# Shaping a minibinder against a histidine triad nucleotide-binding protein

Our target was a histidine triad nucleotide-binding protein from Alphaproteobacteria: MYNSDNVFAKILGGQIPCKQVYSNEYALAFCDVNPRAKTHVLVIPRGAYTDIYDFTANAPAELQRGFWDAVRATVDTLGLNGNFRVVANTGAGAGQSVFHFHLHIMSDERFKTDF

We started from this minibinder of 91 residues: SNEELKKRLDEFKEELAKEYGEDVTDLFLDNLGYYIPEAYAEGKEPSEKGFIKYLRKFSGLDEETIQLFRKIFRELVKKLGKRVFRVIANQ

Predicted starting complex, target first:
């Protein structure tokens, strides 16, 4: 169940600042507060979806398309030159720390571990 | 100084990773990094009690892990002092 008081909802509402990388009507991209790679940016939809399972099932087609457009645009803005990982964690046991759907865009010169 | 505190914070992070592994350490640091700025945005000083309330409401973590993170939070404050919270908030 989506908790509307979560930190990413507050970032979307302007209550908590973020280091913005990209924004469109459907999504916001911003720097992770605890980066785990040379580049570590989060992309979130402007809608109340708990995780990728919720988002893919329940978000309107226009929002889903706009979200993926934002992912592409974020990569372009960051200049990652075709070398990046996109990760979605679902559930606390899989490392999800905020229960508002988000993707991690990560890039490093070399990743130390395989997925 | 703030630079000294940053260095000591990095050392603390390394110690956590050695003791608990990277996954647990990353979860702790993520939750801490979201809690601290939220507390300040609400006009509150970050505290152990406030952090535990945050974890119970938002983290999805089980009680055993929450109590572990309570212990780690105490150690952070003991070793680095409360001034580390402003360093964390400005990251």
């Amino acid at each position: 169940m989506y908790n509307s008081d979560n930190v990413f909802a507050k970032i979307l509402g302007g209550q908590i600042p973020c280091k913005q990388v990209y924004s469109n009507e459907y999504a916001l991209a911003f720097c992770d507060v605890n980066p785990r790679a040379k580049t570590h940016v989060l992309v979130i939809p402007r809608g109340a979806y708990t995780d990728i399972y919720d988002f893919t099932a329940n978000a309107p087609a226009e929002l889903q398309r706009g979200f993926w457009d934002a992912v592409r645009a974020t990569v372009d803005t960051l200049g990652l030159n075709g070398n990046f990982r996109v990760v979605a964690n679902t559930g606390a046991g899989a490392g999800q720390s905020v229960f508002h759907f988000h993707l991690h865009i990560m890039s490093d010169e070399r990743f130390k571990t395989d997925f | 100084s703030n630079e000294e505190l940053k260095k000591r914070l990095d050392e603390f992070k390394e110690e956590l990773a050695k003791e608990y592994g990277e996954d647990v350490t990353d979860l702790f640091l993520d939750n801490l990094g979201y809690y601290i700025p939220e507390a300040y945005a609400e006009g509150k000083e970050p505290s152990e009690k406030g952090f535990i309330k945050y974890l119970r409401k938002f983290s999805g973590l089980d009680e055993e892990t929450i109590q572990l993170f309570r212990k780690i939070f105490r150690e952070l404050v003991k070793k680095l002092g409360k001034r580390v919270f402003r360093v964390i908030a400005n990251q």

Let's begin with the site. The binder laid its second helix across a hydrophobic patch formed by target Val7, Phe8, Val33 and Val98. One end of that helix met polar target loops carrying Asn34, Arg36 and Ser97, and the other reached target Lys10 and Ile16. The binder's third helix sat against target Asn3, Asp5 and Asn6.

Every structure and change in binding here was computed, and none was measured. Each mutant was built on the best design so far and compared with it.

## The hydrophobic patch and its surroundings

The first mutant was Tyr34→Trp, in the binder's second helix, where the tyrosine had rested on target Val7, Phe8, Val33 and Val98. The substitution was predicted to stabilize the complex greatly, and it was carried forward. Tryptophan kept those partners and also reached target Ile11, Phe30 and Leu42. The larger ring probably filled the patch more completely, enough to outweigh a lost hydrogen bond between binder Asp30 and target Ser97.

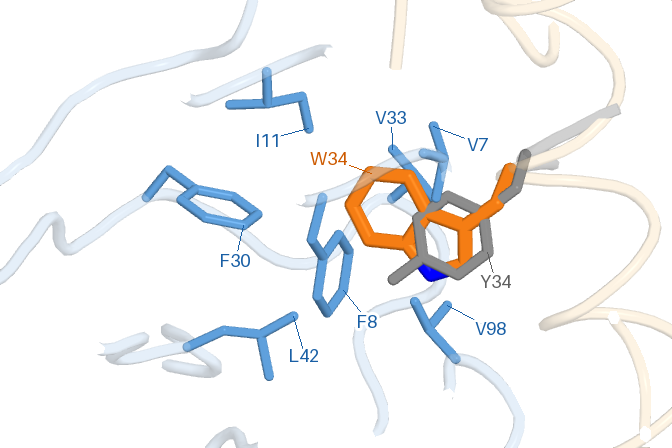
Tyr34→Trp, with the old side chain in gray, the new one in orange, and target residues including Val7, Phe8, Ile11 and Phe30 in blue. Throughout, dashed lines are the polar contacts of just the one model drawn; some don't hold up in repeat predictions, and the text doesn't count them.

Farther along the helix came Glu42→Tyr, replacing a glutamate that formed a salt bridge with target Lys10. In this mutant, the modelled bond with the target was far weaker than in the best design so far. No reliable bound structure emerged, so we can only infer that a neutral ring was a poor substitute for a negative charge beside the lysine.

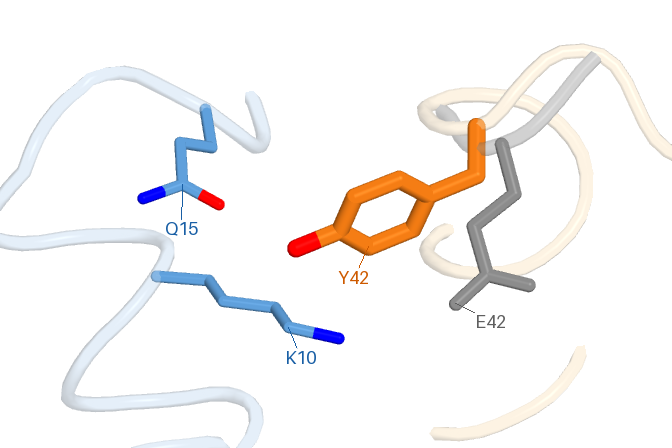
Glu42→Tyr near target Lys10 and Gln15, with the mutant laid onto the earlier design's pose.

Ser59→Met changed a binder loop residue that only grazed target Ala92, Gln96 and Phe99. With it, the binder was expected to grip much more loosely. Methionine merely brushed Phe99, binder Leu27 came away from target Gly95, and binder Lys57 ended up near the like charge of target Lys10. A long side chain may have been hard to fit here without shifting the binder.

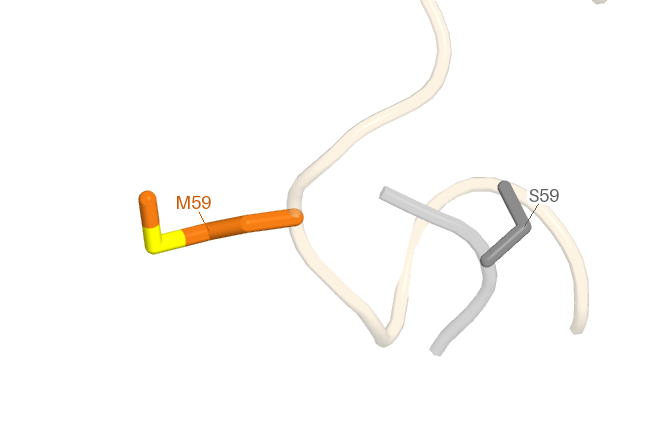
Ser59→Met, with the old binder laid onto the new pose and no target residue near enough to draw.

Trp34→Phe took us back to the tryptophan that spanned the target patch, from Val7 and Phe8 to Leu42 and Val98. The predicted affinity sank far below that of the best design so far, and the mutant could not be placed with confidence. Since tyrosine had also trailed tryptophan, the likely lesson was that a single ring was too small for this spot.

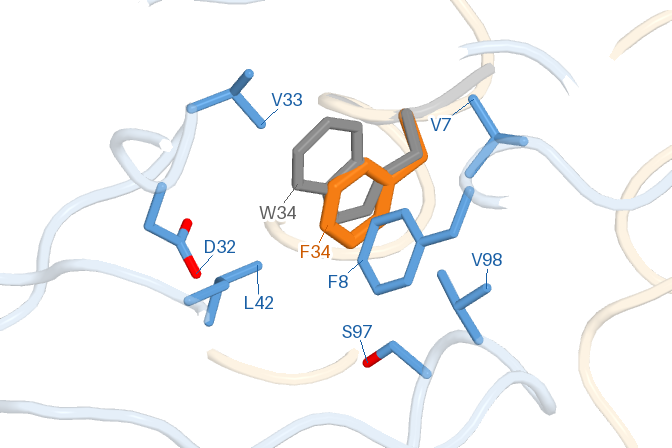
Trp34→Phe among target residues including Val7, Phe8, Val33, Leu42 and Val98.

## The rim of the site

The next mutant combined Asp26→Gln and Gly60→Val. Binder Asp26 had leaned on target Arg36 and formed a salt bridge with it, while Gly60, in the loop, skimmed target Ala92 and Phe99. Together they were predicted to destabilize the complex severely, and its geometry was left uncertain. The lost charge could have mattered, as could a branched residue replacing a flexible glycine, but the two were not separated.

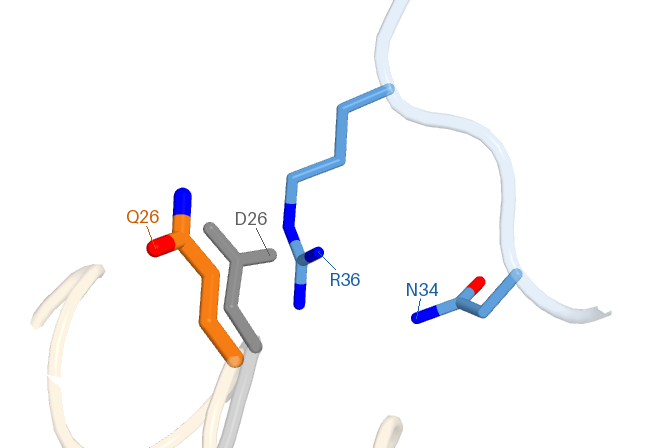
Asp26→Gln beside target Asn34 and Arg36.

Asp26→Asn changed that same partner of Arg36, this time along with Phe58→His in the third helix, where the phenylalanine lay against target Asn3, Asp5 and Asn6. The computed bond was about as strong as in the best design so far, and neither substitution was kept. Asparagine stayed against Arg36 without the salt bridge, and histidine retained only Asp5. Apparently those lost contacts could be spared, at least in this combination.

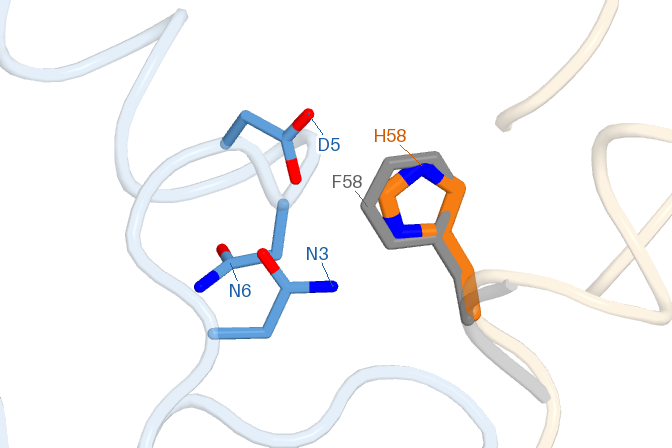
Phe58→His beside target Asn3, Asp5 and Asn6.

Then came Leu27→Lys with Ala41→Val, both in the second helix. The leucine had touched target Gly95 and Ser97, and the alanine had scarcely reached target Gln15 and Ile16. Once both were made, the binder was predicted to grip more tightly, and the pair joined Trp34 in the best design so far.

Lysine donated a hydrogen bond to the backbone of target Ala92, valine settled against Gln15 and Ile16, and binder Asp30 regained its hydrogen bond to Ser97. An amine suits an exposed backbone carbonyl, and a slightly larger hydrophobic group can close a gap, so either substitution or both could have helped.

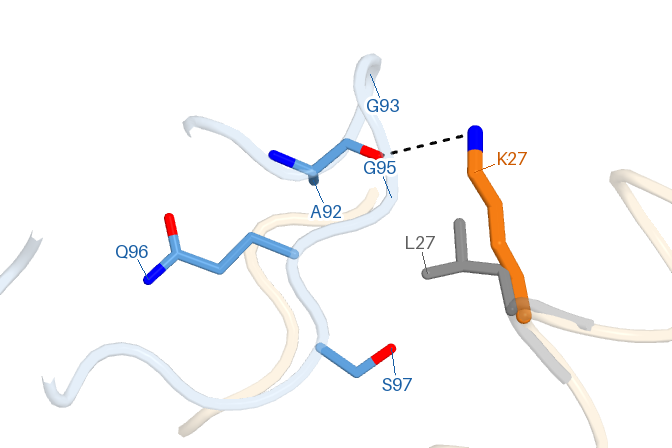
Leu27→Lys beside target Ala92, Gly93, Gly95, Gln96 and Ser97.

Val41→Met and Leu61→Ile followed, changing the valine on target Gln15 and Ile16 and a loop leucine in faint contact with target Ala92. The modelled affinity fell far below that of the best design so far. Methionine lay on target Pro17 instead, and isoleucine found no lasting partner. Perhaps the longer side chain overshot the valine's niche, though the altered branching in the loop could also have been responsible.

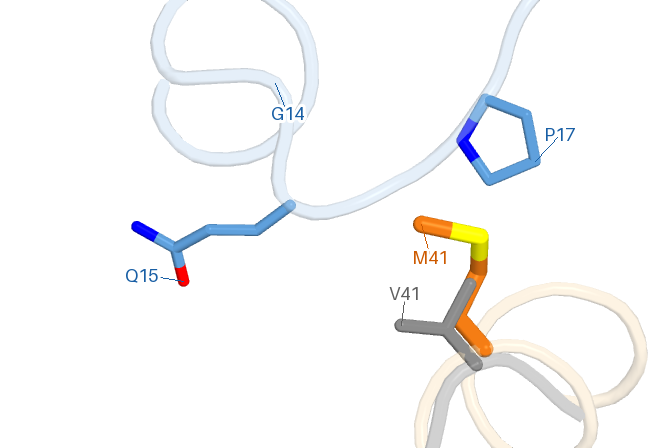
Val41→Met near target Gly14, Gln15 and Pro17, with the old binder laid onto the new pose.

Another mutant paired Asn31→Leu with Phe58→His. Binder Asn31 had lightly touched target Ser97, and Phe58 still covered target Asn3, Asp5 and Asn6. The predicted result was a much less stable complex. Leucine pressed on Ser97, binder Asp30 lost its hold on that serine, hydrogen bond included, and histidine again kept only Asp5. Because histidine had been tolerated in the earlier pair, suspicion fell on leucine displacing a polar contact, although it was never tried alone.

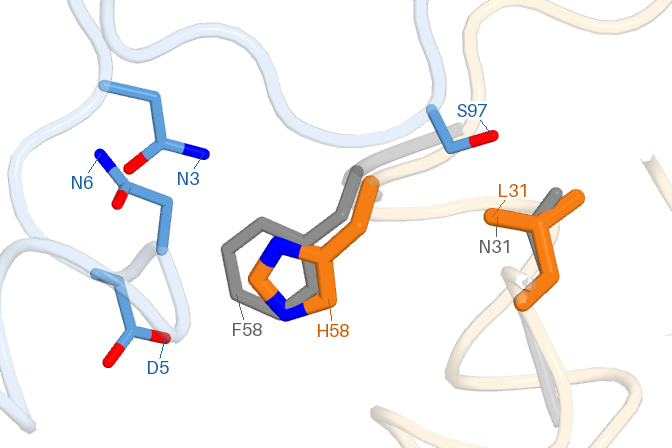
Phe58→His and Asn31→Leu with target Asn3, Asp5, Asn6 and Ser97.

## The second helix, the third helix and the adjoining loop

Pro37→Ile replaced a proline within the second helix that hardly touched target Ile16. In this mutant, the predicted bond was stronger than in the best design so far, and the substitution was kept. Isoleucine rested on target Val33, and the binder's terminal Gln91 gained a hydrogen bond to that residue's backbone, although Trp34 slipped off target Leu42. The added hydrophobic contact probably helped, and so might restoring the backbone amide hydrogen that proline cannot offer a helix.

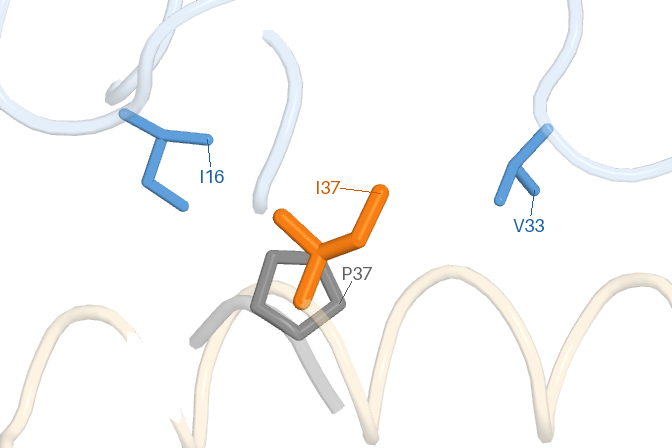
Pro37→Ile beside target Ile16 and Val33.

Ser59→Ile revisited the loop serine, then in glancing contact with target Ala92, Gln96, Ser97 and Phe99. The binder was expected to hold the target far more loosely. Isoleucine only skimmed Phe99, binder Lys27 lost a hydrogen bond it had by then formed to the backbone of target Gly93, and binder Lys57 again approached target Lys10. With methionine and isoleucine faring alike, this position seemed to need something small or polar.

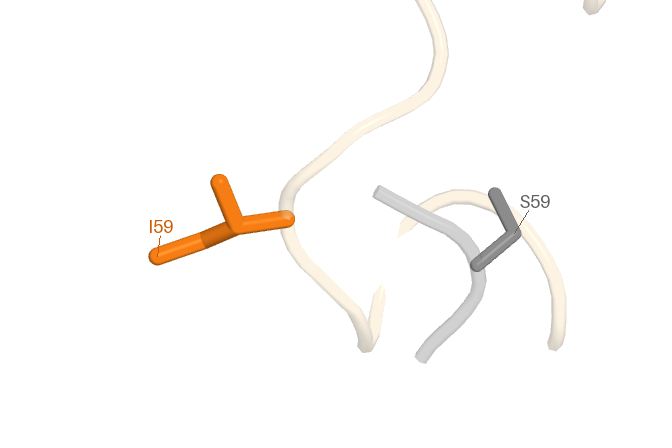
Ser59→Ile, with the old binder laid onto the new pose and no target residue within drawing range.

In the third helix, Tyr54→Trp and Phe58→Trp came together. The tyrosine had sat on target Val7, and the phenylalanine on target Asn3, Asp5 and Asn6. The computed affinity dropped below that of the best design so far. Trp58 kept the same partners, but Trp54 made no consistent contact, and binder Lys57 lost its salt bridge to target Asp5. The extra bulk seemed to disturb this edge without adding anything, though neither ring could be singled out.

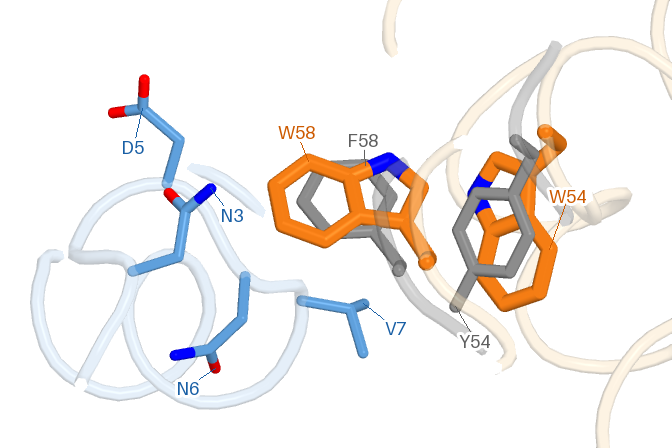
Phe58→Trp and Tyr54→Trp with target Asn3, Asp5, Asn6 and Val7.

## The target's polar loops

Asp30→Ile changed a binder aspartate that hydrogen-bonded to target Asn34 and Ser97 while sitting near the like charge of target Asp32. The substitution was predicted to destabilize the complex greatly. Isoleucine touched Asn34 but could make neither hydrogen bond. Binder Lys27 also let go of target Gly93, and Trp34 of target Asp32 and Val98. The polar network was probably worth more than any relief from charge repulsion.

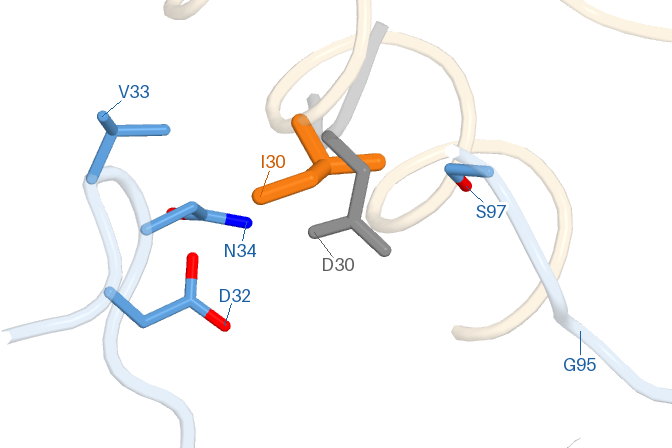
Asp30→Ile among target Asp32, Val33, Asn34, Gly95 and Ser97.

Glu22→Tyr arrived with Tyr54→Met. The glutamate had formed salt bridges with target Arg36 and Lys112, and the tyrosine had rested on target Val7. The modelled bond was weaker than in the best design so far. Tyr22 only grazed Lys112, and Met54 had no steady partner. New salt bridges linked binder Glu14 to Lys112 and binder Asp30 to Arg36, but the one from binder Glu42 to target Lys10 disappeared. The new pairings apparently fell short of covering the losses, which could have stemmed from either substitution.

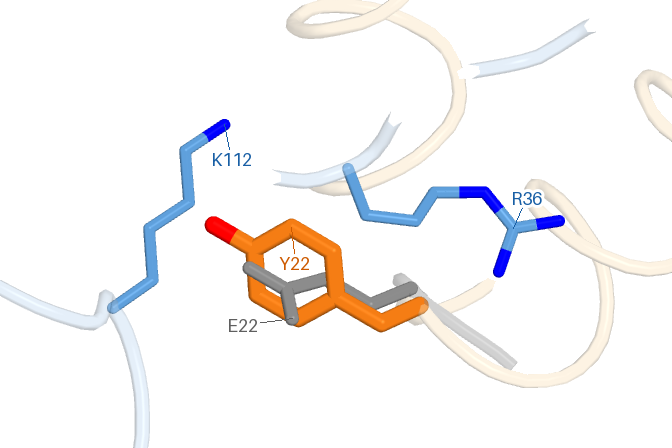
Glu22→Tyr beside target Arg36 and Lys112.

Asp30→Met put a flexible, unbranched side chain in place of the aspartate that linked target Asn34 and Ser97. The predicted grip was far looser. Like isoleucine, methionine lay against Asn34 without the hydrogen bonds, and binder Lys27 again lost target Gly93. Two differently shaped hydrophobic residues had now behaved alike, which pointed to the missing polar group as the cause.

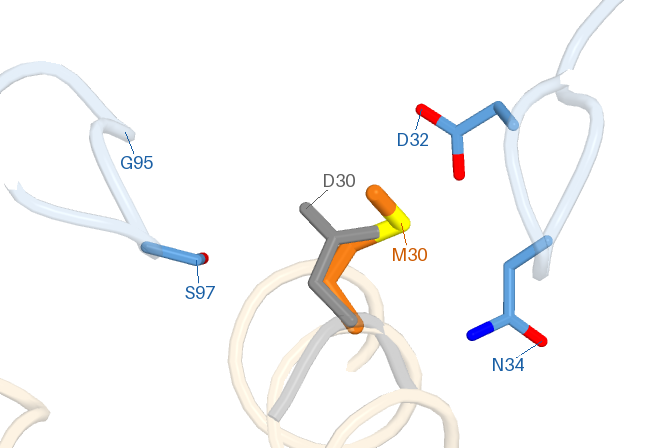
Asp30→Met among target Asp32, Asn34, Gly95 and Ser97.

Asp26→Asn was then made alone, on the aspartate that lay against target Arg36 and paired with its charge. The expected affinity stayed about level with the best design so far, so aspartate remained. Asparagine kept the contact but not the salt bridge, and binder Lys27 lost its hydrogen bond to target Gly93. Neither interaction seemed essential, in the salt bridge's case perhaps because binder Glu22 also paired with Arg36.

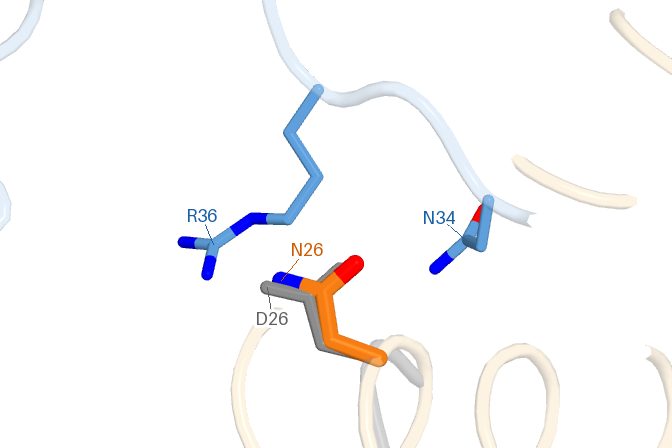
Asp26→Asn beside target Asn34 and Arg36.

## The whole interface

The best design overall carried Leu27→Lys, Tyr34→Trp, Pro37→Ile and Ala41→Val: SNEELKKRLDEFKEELAKEYGEDVTDKFLDNLGWYIIEAYVEGKEPSEKGFIKYLRKFSGLDEETIQLFRKIFRELVKKLGKRVFRVIANQ

It was predicted to bind far more strongly than the starting design, and its interface was modelled with confidence.

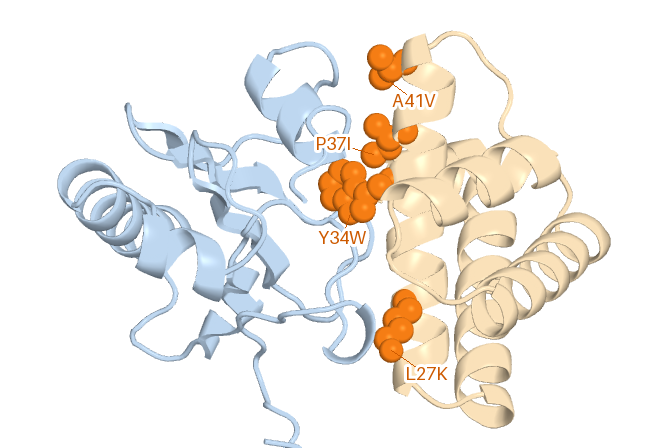
The final complex, with the target in pale blue, the binder in pale orange, and the side chains that differ from the start as orange spheres.

So what did this target want from a binder? Above all, the predictions favored tryptophan at binder position 34, spread over the target's hydrophobic patch. They preferred isoleucine to proline at 37, against target Val33. They also favored, as a pair, lysine at 27 reaching the target backbone and valine at 41 against target Ile16.

Around that core, they favored keeping binder Asp30 for its hydrogen bonds, Glu42 opposite target Lys10, and the small serine at 59. Evidence for keeping Glu22, Asn31 and Tyr54 came only from paired substitutions, while position 26 accepted either aspartate or asparagine. The things to avoid, by these predictions, were a smaller ring at 34, hydrophobic replacements at 30 or 59, and trading the charge at 42 for an aromatic ring.